Mutating an antibody Fv against a PE-PGRS family protein

A binder that covers a charged surface must replace the water it displaces with polar partners of its own. This was the problem posed by a PE-PGRS family protein from Pseudonocardiaceae, whose largely helical site mixed many acidic side chains with arginines and nonpolar patches. All structures were modelled, and every judgement of binding came from a prediction, not a measurement.

Target sequence, possibly a single domain: MGIRYTGPYAQQVDDHEGHAARKLADGTVSAGWTEETSSLQGFVASCSCGWRGDGEHPATEAGREGAEGQWSTEHLGPLIEAARATWDSWPEELVGLARYVRDRVQAQDAAEALRVLDQMVADVDYRRRTVTLLAAQQEPPA

Starting Fv, numbered sequentially along each chain: VH: QVQLQESGPGLVKPSETLSLTCAVSGHSISSGYGWGWIRQPPGRGLEWIGSIYHSGPPVTNPSLKSRATISVDTSKNQFSLKLNSVTAADTAVYYCARLQYPGLSGHYWGQGTLVTVSS VL: DIQLTQSPSFLSASVGDRVTIICRASQGIYNRLAWYQQKPGKAPKLLIYAASSLHSGVPSRFSGSGSGTEFTLTISSLQPEDFATYYCQQDFLGRWTFGQGTKVEIK

This is the structural model for those sequences.
């Protein structure tokens, strides 16, 4: 079975599931299928999105864990960093939008002020849904 | 996997309405993403037509002077473009795209569909 | 509205060259700038978002920098598959604009 990320920003990578895809003696690579068709040669780091890591890991438990680690480090990590970066820029961007709205109000351009306010509401709502998902992950099981 | 597919007539007569639909698969259209229409006249650059964000009103390019209407049908997991009163200048390849919010870039694009405006 | 101007509009280069494309905005847009690659007959492909963040699956030879009004896309060592047209795009005020494009061709 695949592995999924459950930490910060998980909702921004919810379409990524990591696999130690099985490489068989006949050269085929299977994401989580059985080994019934031929003997297992090793594992290839893979993602449900179609990403595949370079190289092959031994046909051992350590090799399977190595493939999962390669997925985490080489594929998932950059995606999480990208998600984090959008949060880091958000306060400054929000201030910029607020200044623009203030300037439109001062210029008596109500239509443009409202349009950008609607954009800000949508952005805050997106952020709220993201935090709501984080809060749900922190609740104890029932 | 997210996939987007444009559909609609490839030929539209001048002064009529261009109507396109983008079918979305692999993700719900009501998730926290944006959805956009972009066009490209043959041999020319990209032009944004408009976008709609999950919880926000649609926004369209002012250069189209209210000729463009974007709508969403959540029951069919589709979004649509109508462009009124077309001329030969509206001949272009039309793309639909999923937009990542915030930072608002097109992560997934349809293959594009050529719409020719001709008598 | 916010205008983006790319320079150069056309670039002739060889495999292995370092390529730099500049995008200038008519007003400050913070880091709300993306870069796309487009090959003939294909949809644009996202390379860089938020000025400098590399999109998943994009080779590390691509990098973006800048903020405010001036932004740069750099290809550190041009590969045969990198001959394409490149566009910058912004949406700081909720409306997109694209640069006019930069065509990179083989020298």
């Amino acid at each position: 079975m695949g592995i999924r990320y459950t930490g910060p920003y998980a909702q921004q990578v919810d379409d990524h599931e990591g696999h130690a895809a099985r490489k068989l003696a006949d050269g085929t690579v299977s994401a989580g299928w059985t080994e019934e068709t031929s003997s297992l040669q090793g594992f290839v780091a893979s993602c449900s999105c179609g990403w595949r890591g370079d190289g092959e890991h031994p046909a051992t438990e350590a090799g399977r864990e190595g493939a999962e680690g390669q997925w985490s480090t080489e594929h998932l990590g950059p995606l999480i960093e990208a998600a984090r970066a959008t949060w880091d820029s958000w306060p400054e961007e929000l201030v910029g939008l607020a200044r623009y709205v203030r300037d439109r109000v001062q210029a008596q351009d109500a239509a443009e002020a409202l349009r950008v306010l609607d954009q800000m509401v949508a952005d805050v709502d997106y952020r709220r849904r993201t935090v709501t998902l984080l809060a749900a992950q922190q609740e104890p099981p029932a | 996997q997210v996939q987007l597919q444009e559909s609609g007539p490839g030929l539209v007569k001048p002064s009529e309405t261009l109507s396109l639909t983008c079918a979305v698969s692999g993700h719900s259209i009501s998730s926290g993403y944006g959805w956009g229409w972009i066009r490209q006249p043959p041999g020319r650059g990209l032009e944004w037509i408009g976008s709609i964000y999950h919880s926000g009103p649609p926004v369209t390019n002012p250069s189209l002077k209210s000729r463009a209407t974007i709508s969403v049908d959540t029951s069919k997991n589709q979004f649509s473009l109508k462009l009124n009163s077309v001329t030969a200048a509206d001949t272009a390849v039309y793309y639909c795209a999923r937009l990542q919010y915030p930072g608002l870039s097109g992560h997934y694009w349809g293959q594009g569909t050529l719409v020719t405006v001709s008598s | 509205d916010i205008q983006l101007t790319q320079s150069p509009s056309f670039l002739s280069a060889s495999v292995g060259d370092r390529v730099t494309i500049i995008c200038r905005a008519s007003q400050g847009i913070y880091n709300r700038l993306a870069w796309y690659q487009q090959k003939p007959g294909k949809a644009p492909k996202l390379l860089i978002y938020a000025a400098s963040s590399l999109h998943s699956g994009v080779p590390s030879r691509f990098s973006g920098s800048g903020s405010g009004t001036e932004f740069t896309l750099t290809i550190s060592s041009l590969q045969p598959e990198d001959f394409a047209t490149y566009y910058c795009q912004q949406d700081f005020l909720g409306r997109w604009t694209f640069g006019q494009g930069t065509k990179v061709e083989i020298k």

The first variant, VH Y101F with VL S56I, ranked worse than the starting design and was dropped. In CDR-H3, VH Y101 had hydrogen-bonded to the backbone of target D123 and packed against D123 and Y126, while VL S56 had only grazed the target. Losing the tyrosine hydroxyl may have mattered, but no reliable pose emerged and the mutations could not be separated.

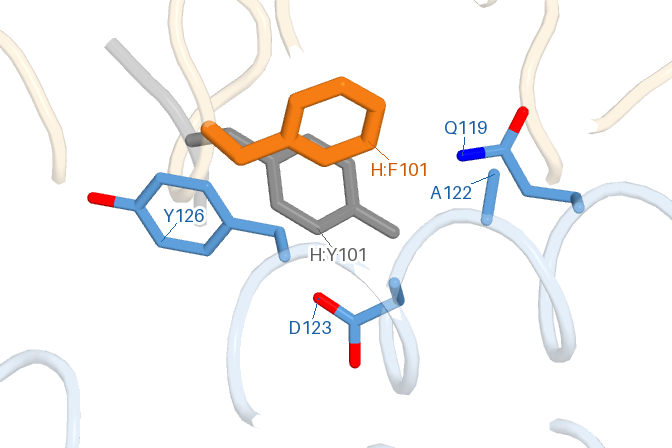
VH Y101F near target Q119, A122, D123 and Y126, with the old side chain in gray, the new in orange and target residues in blue. Each close-up shows one of several predicted models, with close polar atoms joined by dashes; the description keeps to bonds found in a majority of the models.

VH H54W with VL R32Y was predicted to bind more weakly. VH H54 had scarcely reached target R129, whereas VL R32, in CDR-L1, had formed a salt bridge with target E93 that tyrosine could not reproduce. That loss was a plausible cause, although the placement of this variant was also uncertain.

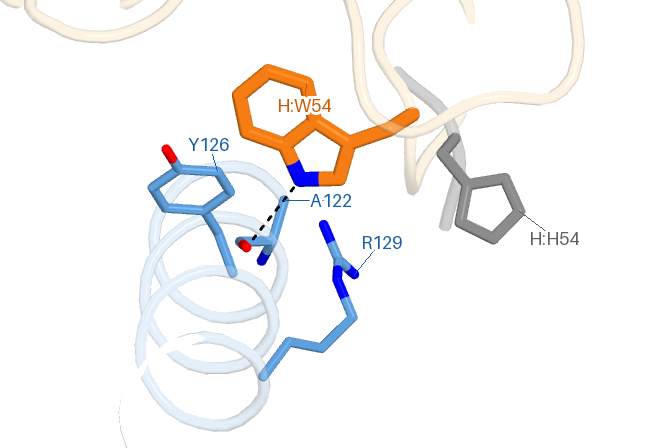
VH H54W near target A122, Y126 and R129.

Combining VH G56A with VL H55Q gave a variant expected to be a stronger binder, and it became the current lead. The new CDR-H2 methyl group brushed target D118 and A122, while VL position 55 made no lasting contact before or after. Elsewhere, VH Y33 and Y108 gained hydrogen bonds to target D14 and D15, respectively, and VH R98 formed a salt bridge with D15. Engaging this acidic loop may have explained the gain, but neither mutation could be credited alone.

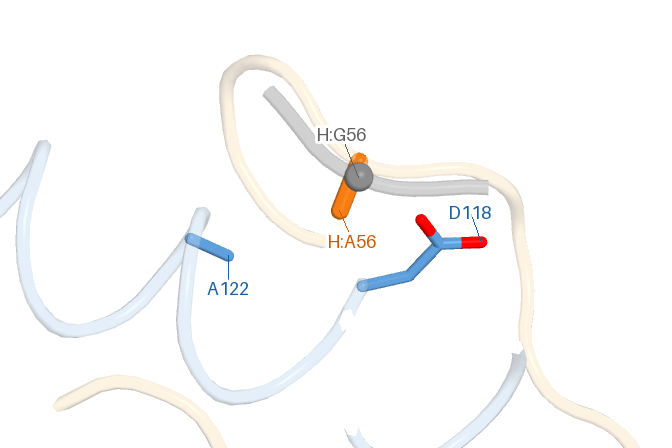
VH G56A beside target D118 and A122.

VL L93F, in CDR-L3, was predicted to be damaging. Like leucine, phenylalanine packed on target Y100 and kept a backbone hydrogen bond to target R115, and it also reached target L97. The local contacts did not explain the decline, though VL S56 lost a hydrogen bond to target H75.

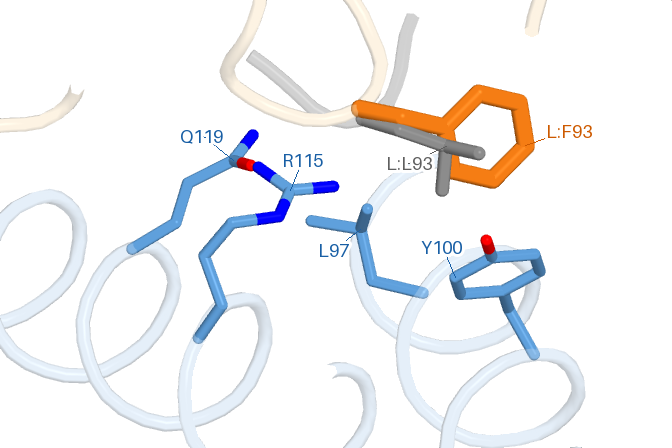
VL L93F among target L97, Y100, R115 and Q119.

At the adjacent position, VL F92I ranked worse than the current lead. The ring had rested on target L97, but the shorter, branched isoleucine found no stable contact, suggesting that reach mattered here. The hydrogen bonds from VH Y33 and Y108 to the acidic loop also disappeared.

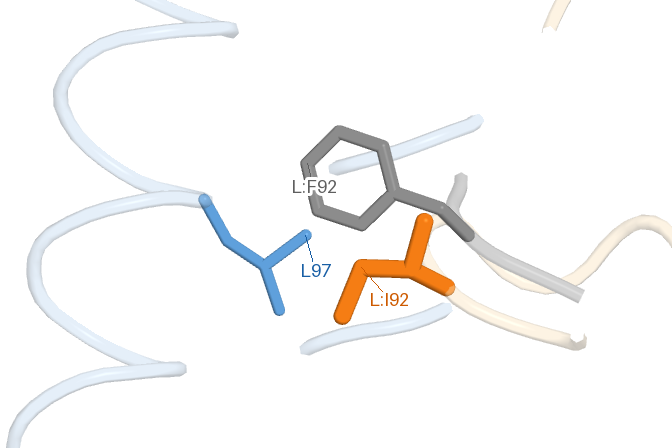
VL F92I beside target L97.

VL W96L was predicted to bind more tightly and was carried forward. Neither side chain at this CDR-L3 position consistently touched the target, and VL S56 lost its packing on target L79. The contacts therefore left the benefit unexplained.

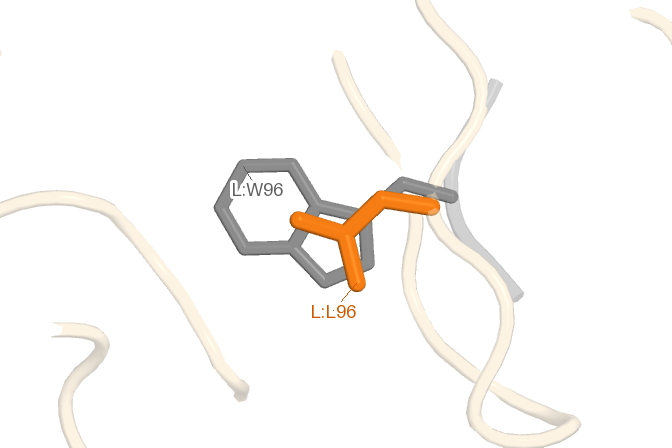
VL W96L, with no target residue near enough to draw.

A variant carrying VH Y101N, VL R32H and VL G94N was expected to be a much weaker binder. VH N101 lost the tyrosine's contacts with target D123 and Y126, VL H32 reduced the salt bridge with target E93 to a hydrogen bond, and VL N94 packed on target Q119 in place of a backbone hydrogen bond. The pose shifted, and VH R98 parted from target D15. Several anchors had apparently weakened together, so no single mutation could be blamed.

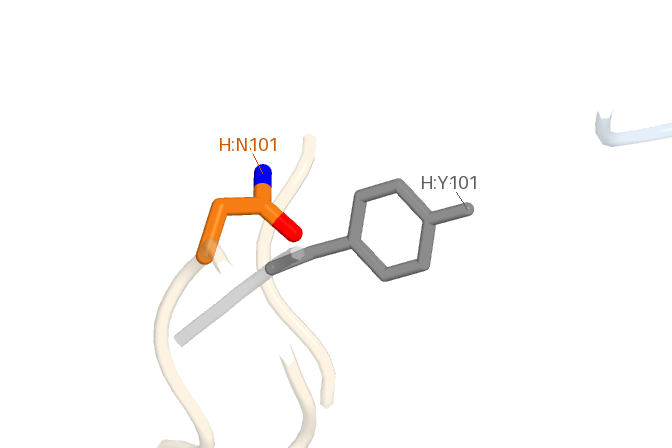
VH Y101N, with the old binder laid onto the new pose and no target residue near enough to draw.

The CDR-H2 pair VH H54P and V59I ranked worse. In the current lead, VH H54 hydrogen-bonded to target D125 and R129, which the nonpolar proline side chain could not do. VH I59 packed more fully on target R115, but this seemingly did not offset those losses or the lost contacts between VH Y101 and target D123.

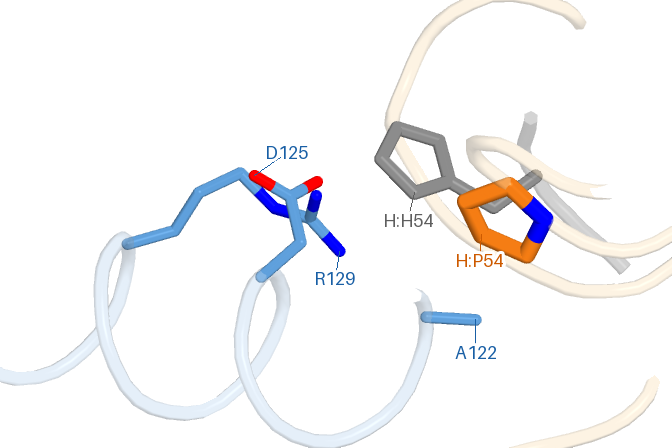
VH H54P near target A122, D125 and R129.

VH G103L was predicted to be tolerated, ranking about level with the current lead, and was not adopted. Leucine gave CDR-H3 a contact with target T86 that glycine had lacked. Losses elsewhere, including hydrogen bonds from VH Y33 to target D14 and VH Y101 to target D123, may have cancelled any benefit.

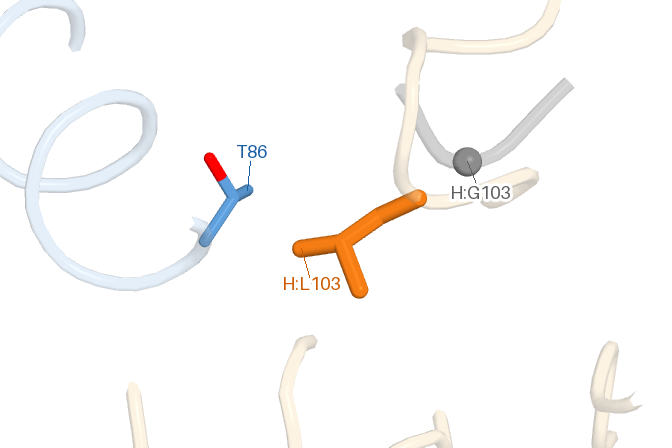
VH G103L beside target T86.

Weaker binding was predicted for VL R95F. The CDR-L3 arginine had formed a salt bridge with target E112 while lying against the like-charged target R115. Phenylalanine kept the packing on R115 and removed the repulsion, but forfeited the ion pair, which was probably worth more.

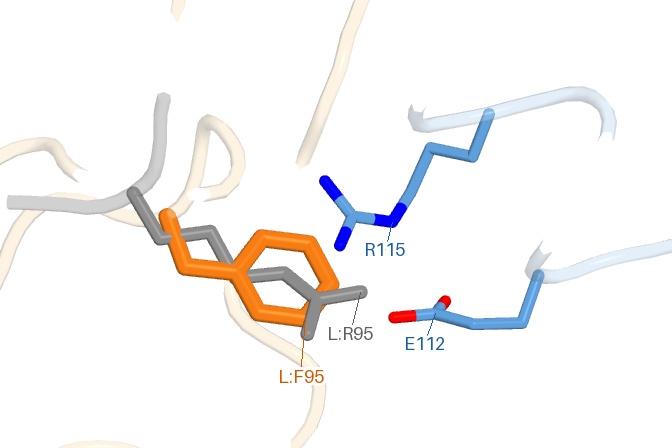
VL R95F near target E112 and R115.

VH Y53V, in CDR-H2, was predicted to be advantageous and entered the current lead. Tyrosine had packed on target A122, whereas valine hardly met it, and VH Y101 lost a hydrogen bond to target D123. The smaller side chain may have eased crowding, but the contacts themselves offered no explanation.

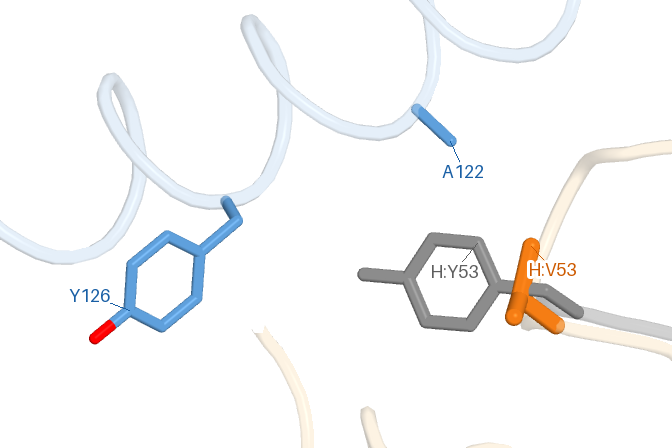
VH Y53V near target A122 and Y126.

Together, VH Y33K, Q100G and G103L ranked better, and all three were kept. In CDR-H1, VH Y33 had hydrogen-bonded to target D14, D15 and the Q12 backbone; lysine instead formed a salt bridge with D14 and bonded to the Q11 and Q12 backbone. VH L103 again packed on target T86, and position 100 remained out of steady contact. A cation suited the acidic loop, and G103L alone had been neutral earlier, so lysine was a plausible but unproven source of the gain.

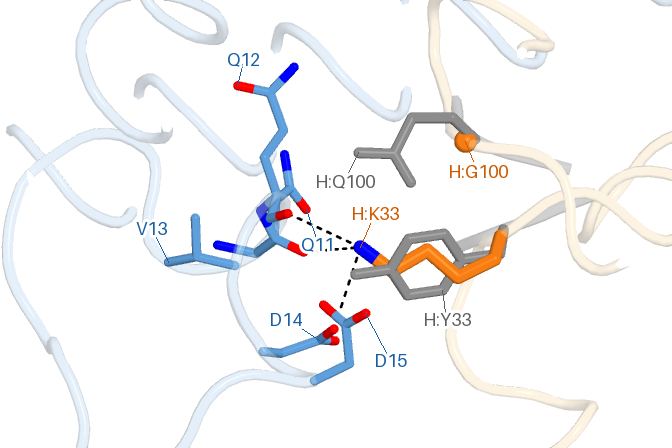
VH Y33K and Q100G, shown with target Q11, Q12, V13, D14 and D15.

VH V53I with VL G94Q left predicted binding essentially unchanged, and the current lead stood. Neither residue at VH position 53 held a target contact, while VL Q94 packed on target Q119, which glycine had only skimmed. The loss of VH P57 packing on target D118 may have balanced this.

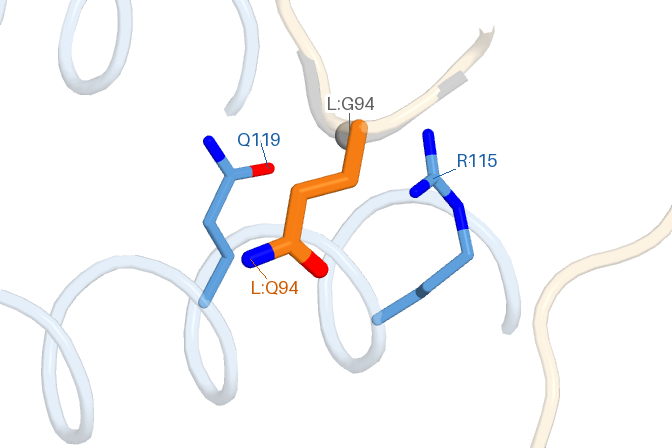
VL G94Q near target R115 and Q119.

The charge reversal VL R95E was predicted to be tolerated but no better, and was set aside. Glutamate exchanged the salt bridge with target E112 for one with target R115, leaving E112 as the like-charged neighbour. Given the result for phenylalanine, this position appeared to need an ion pair with either partner.

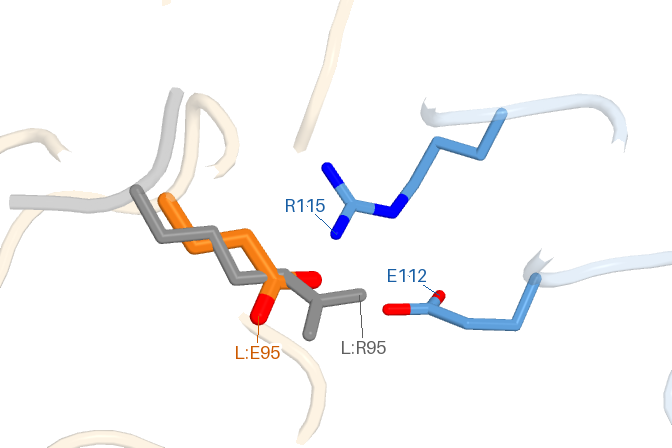
VL R95E near target E112 and R115.

The best design carried VH Y33K, Y53V, G56A, Q100G and G103L with VL H55Q and W96L. It ranked far better than the start, and its interface was predicted with confidence.

Final sequence: VH: QVQLQESGPGLVKPSETLSLTCAVSGHSISSGKGWGWIRQPPGRGLEWIGSIVHSAPPVTNPSLKSRATISVDTSKNQFSLKLNSVTAADTAVYYCARLGYPLLSGHYWGQGTLVTVSS VL: DIQLTQSPSFLSASVGDRVTIICRASQGIYNRLAWYQQKPGKAPKLLIYAASSLQSGVPSRFSGSGSGTEFTLTISSLQPEDFATYYCQQDFLGRLTFGQGTKVEIK

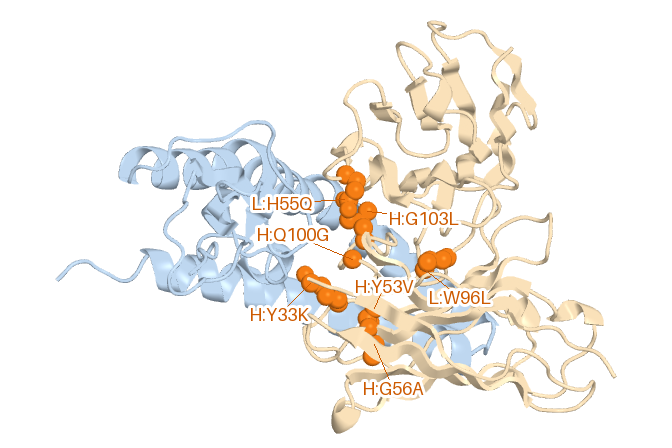
The final complex, with the target in pale blue, the binder in pale orange and side chains differing from the start as orange spheres.

Overall, the predictions favored matched charges combined with well-fitted nonpolar packing. Target D14 and D15 were served by the cations VH K33 and R98 and the hydroxyl of VH Y108. Target E93 paired with VL R32, and the E112 and R115 pair accepted either charge at VL position 95. On the helices, the preferred residues were VH Y101 against target D123 and Y126, aromatic VL F92 against target L97, and aliphatic VL L93 against target Y100, with VH P102 and L103 covering target T86. Smaller side chains were favored at VH position 53 and VL position 96, for unclear reasons. The changes to avoid were VL F92I, L93F and R95F and, on the weaker evidence of combined mutations, replacement of VH Y101, VH H54 or VL R32.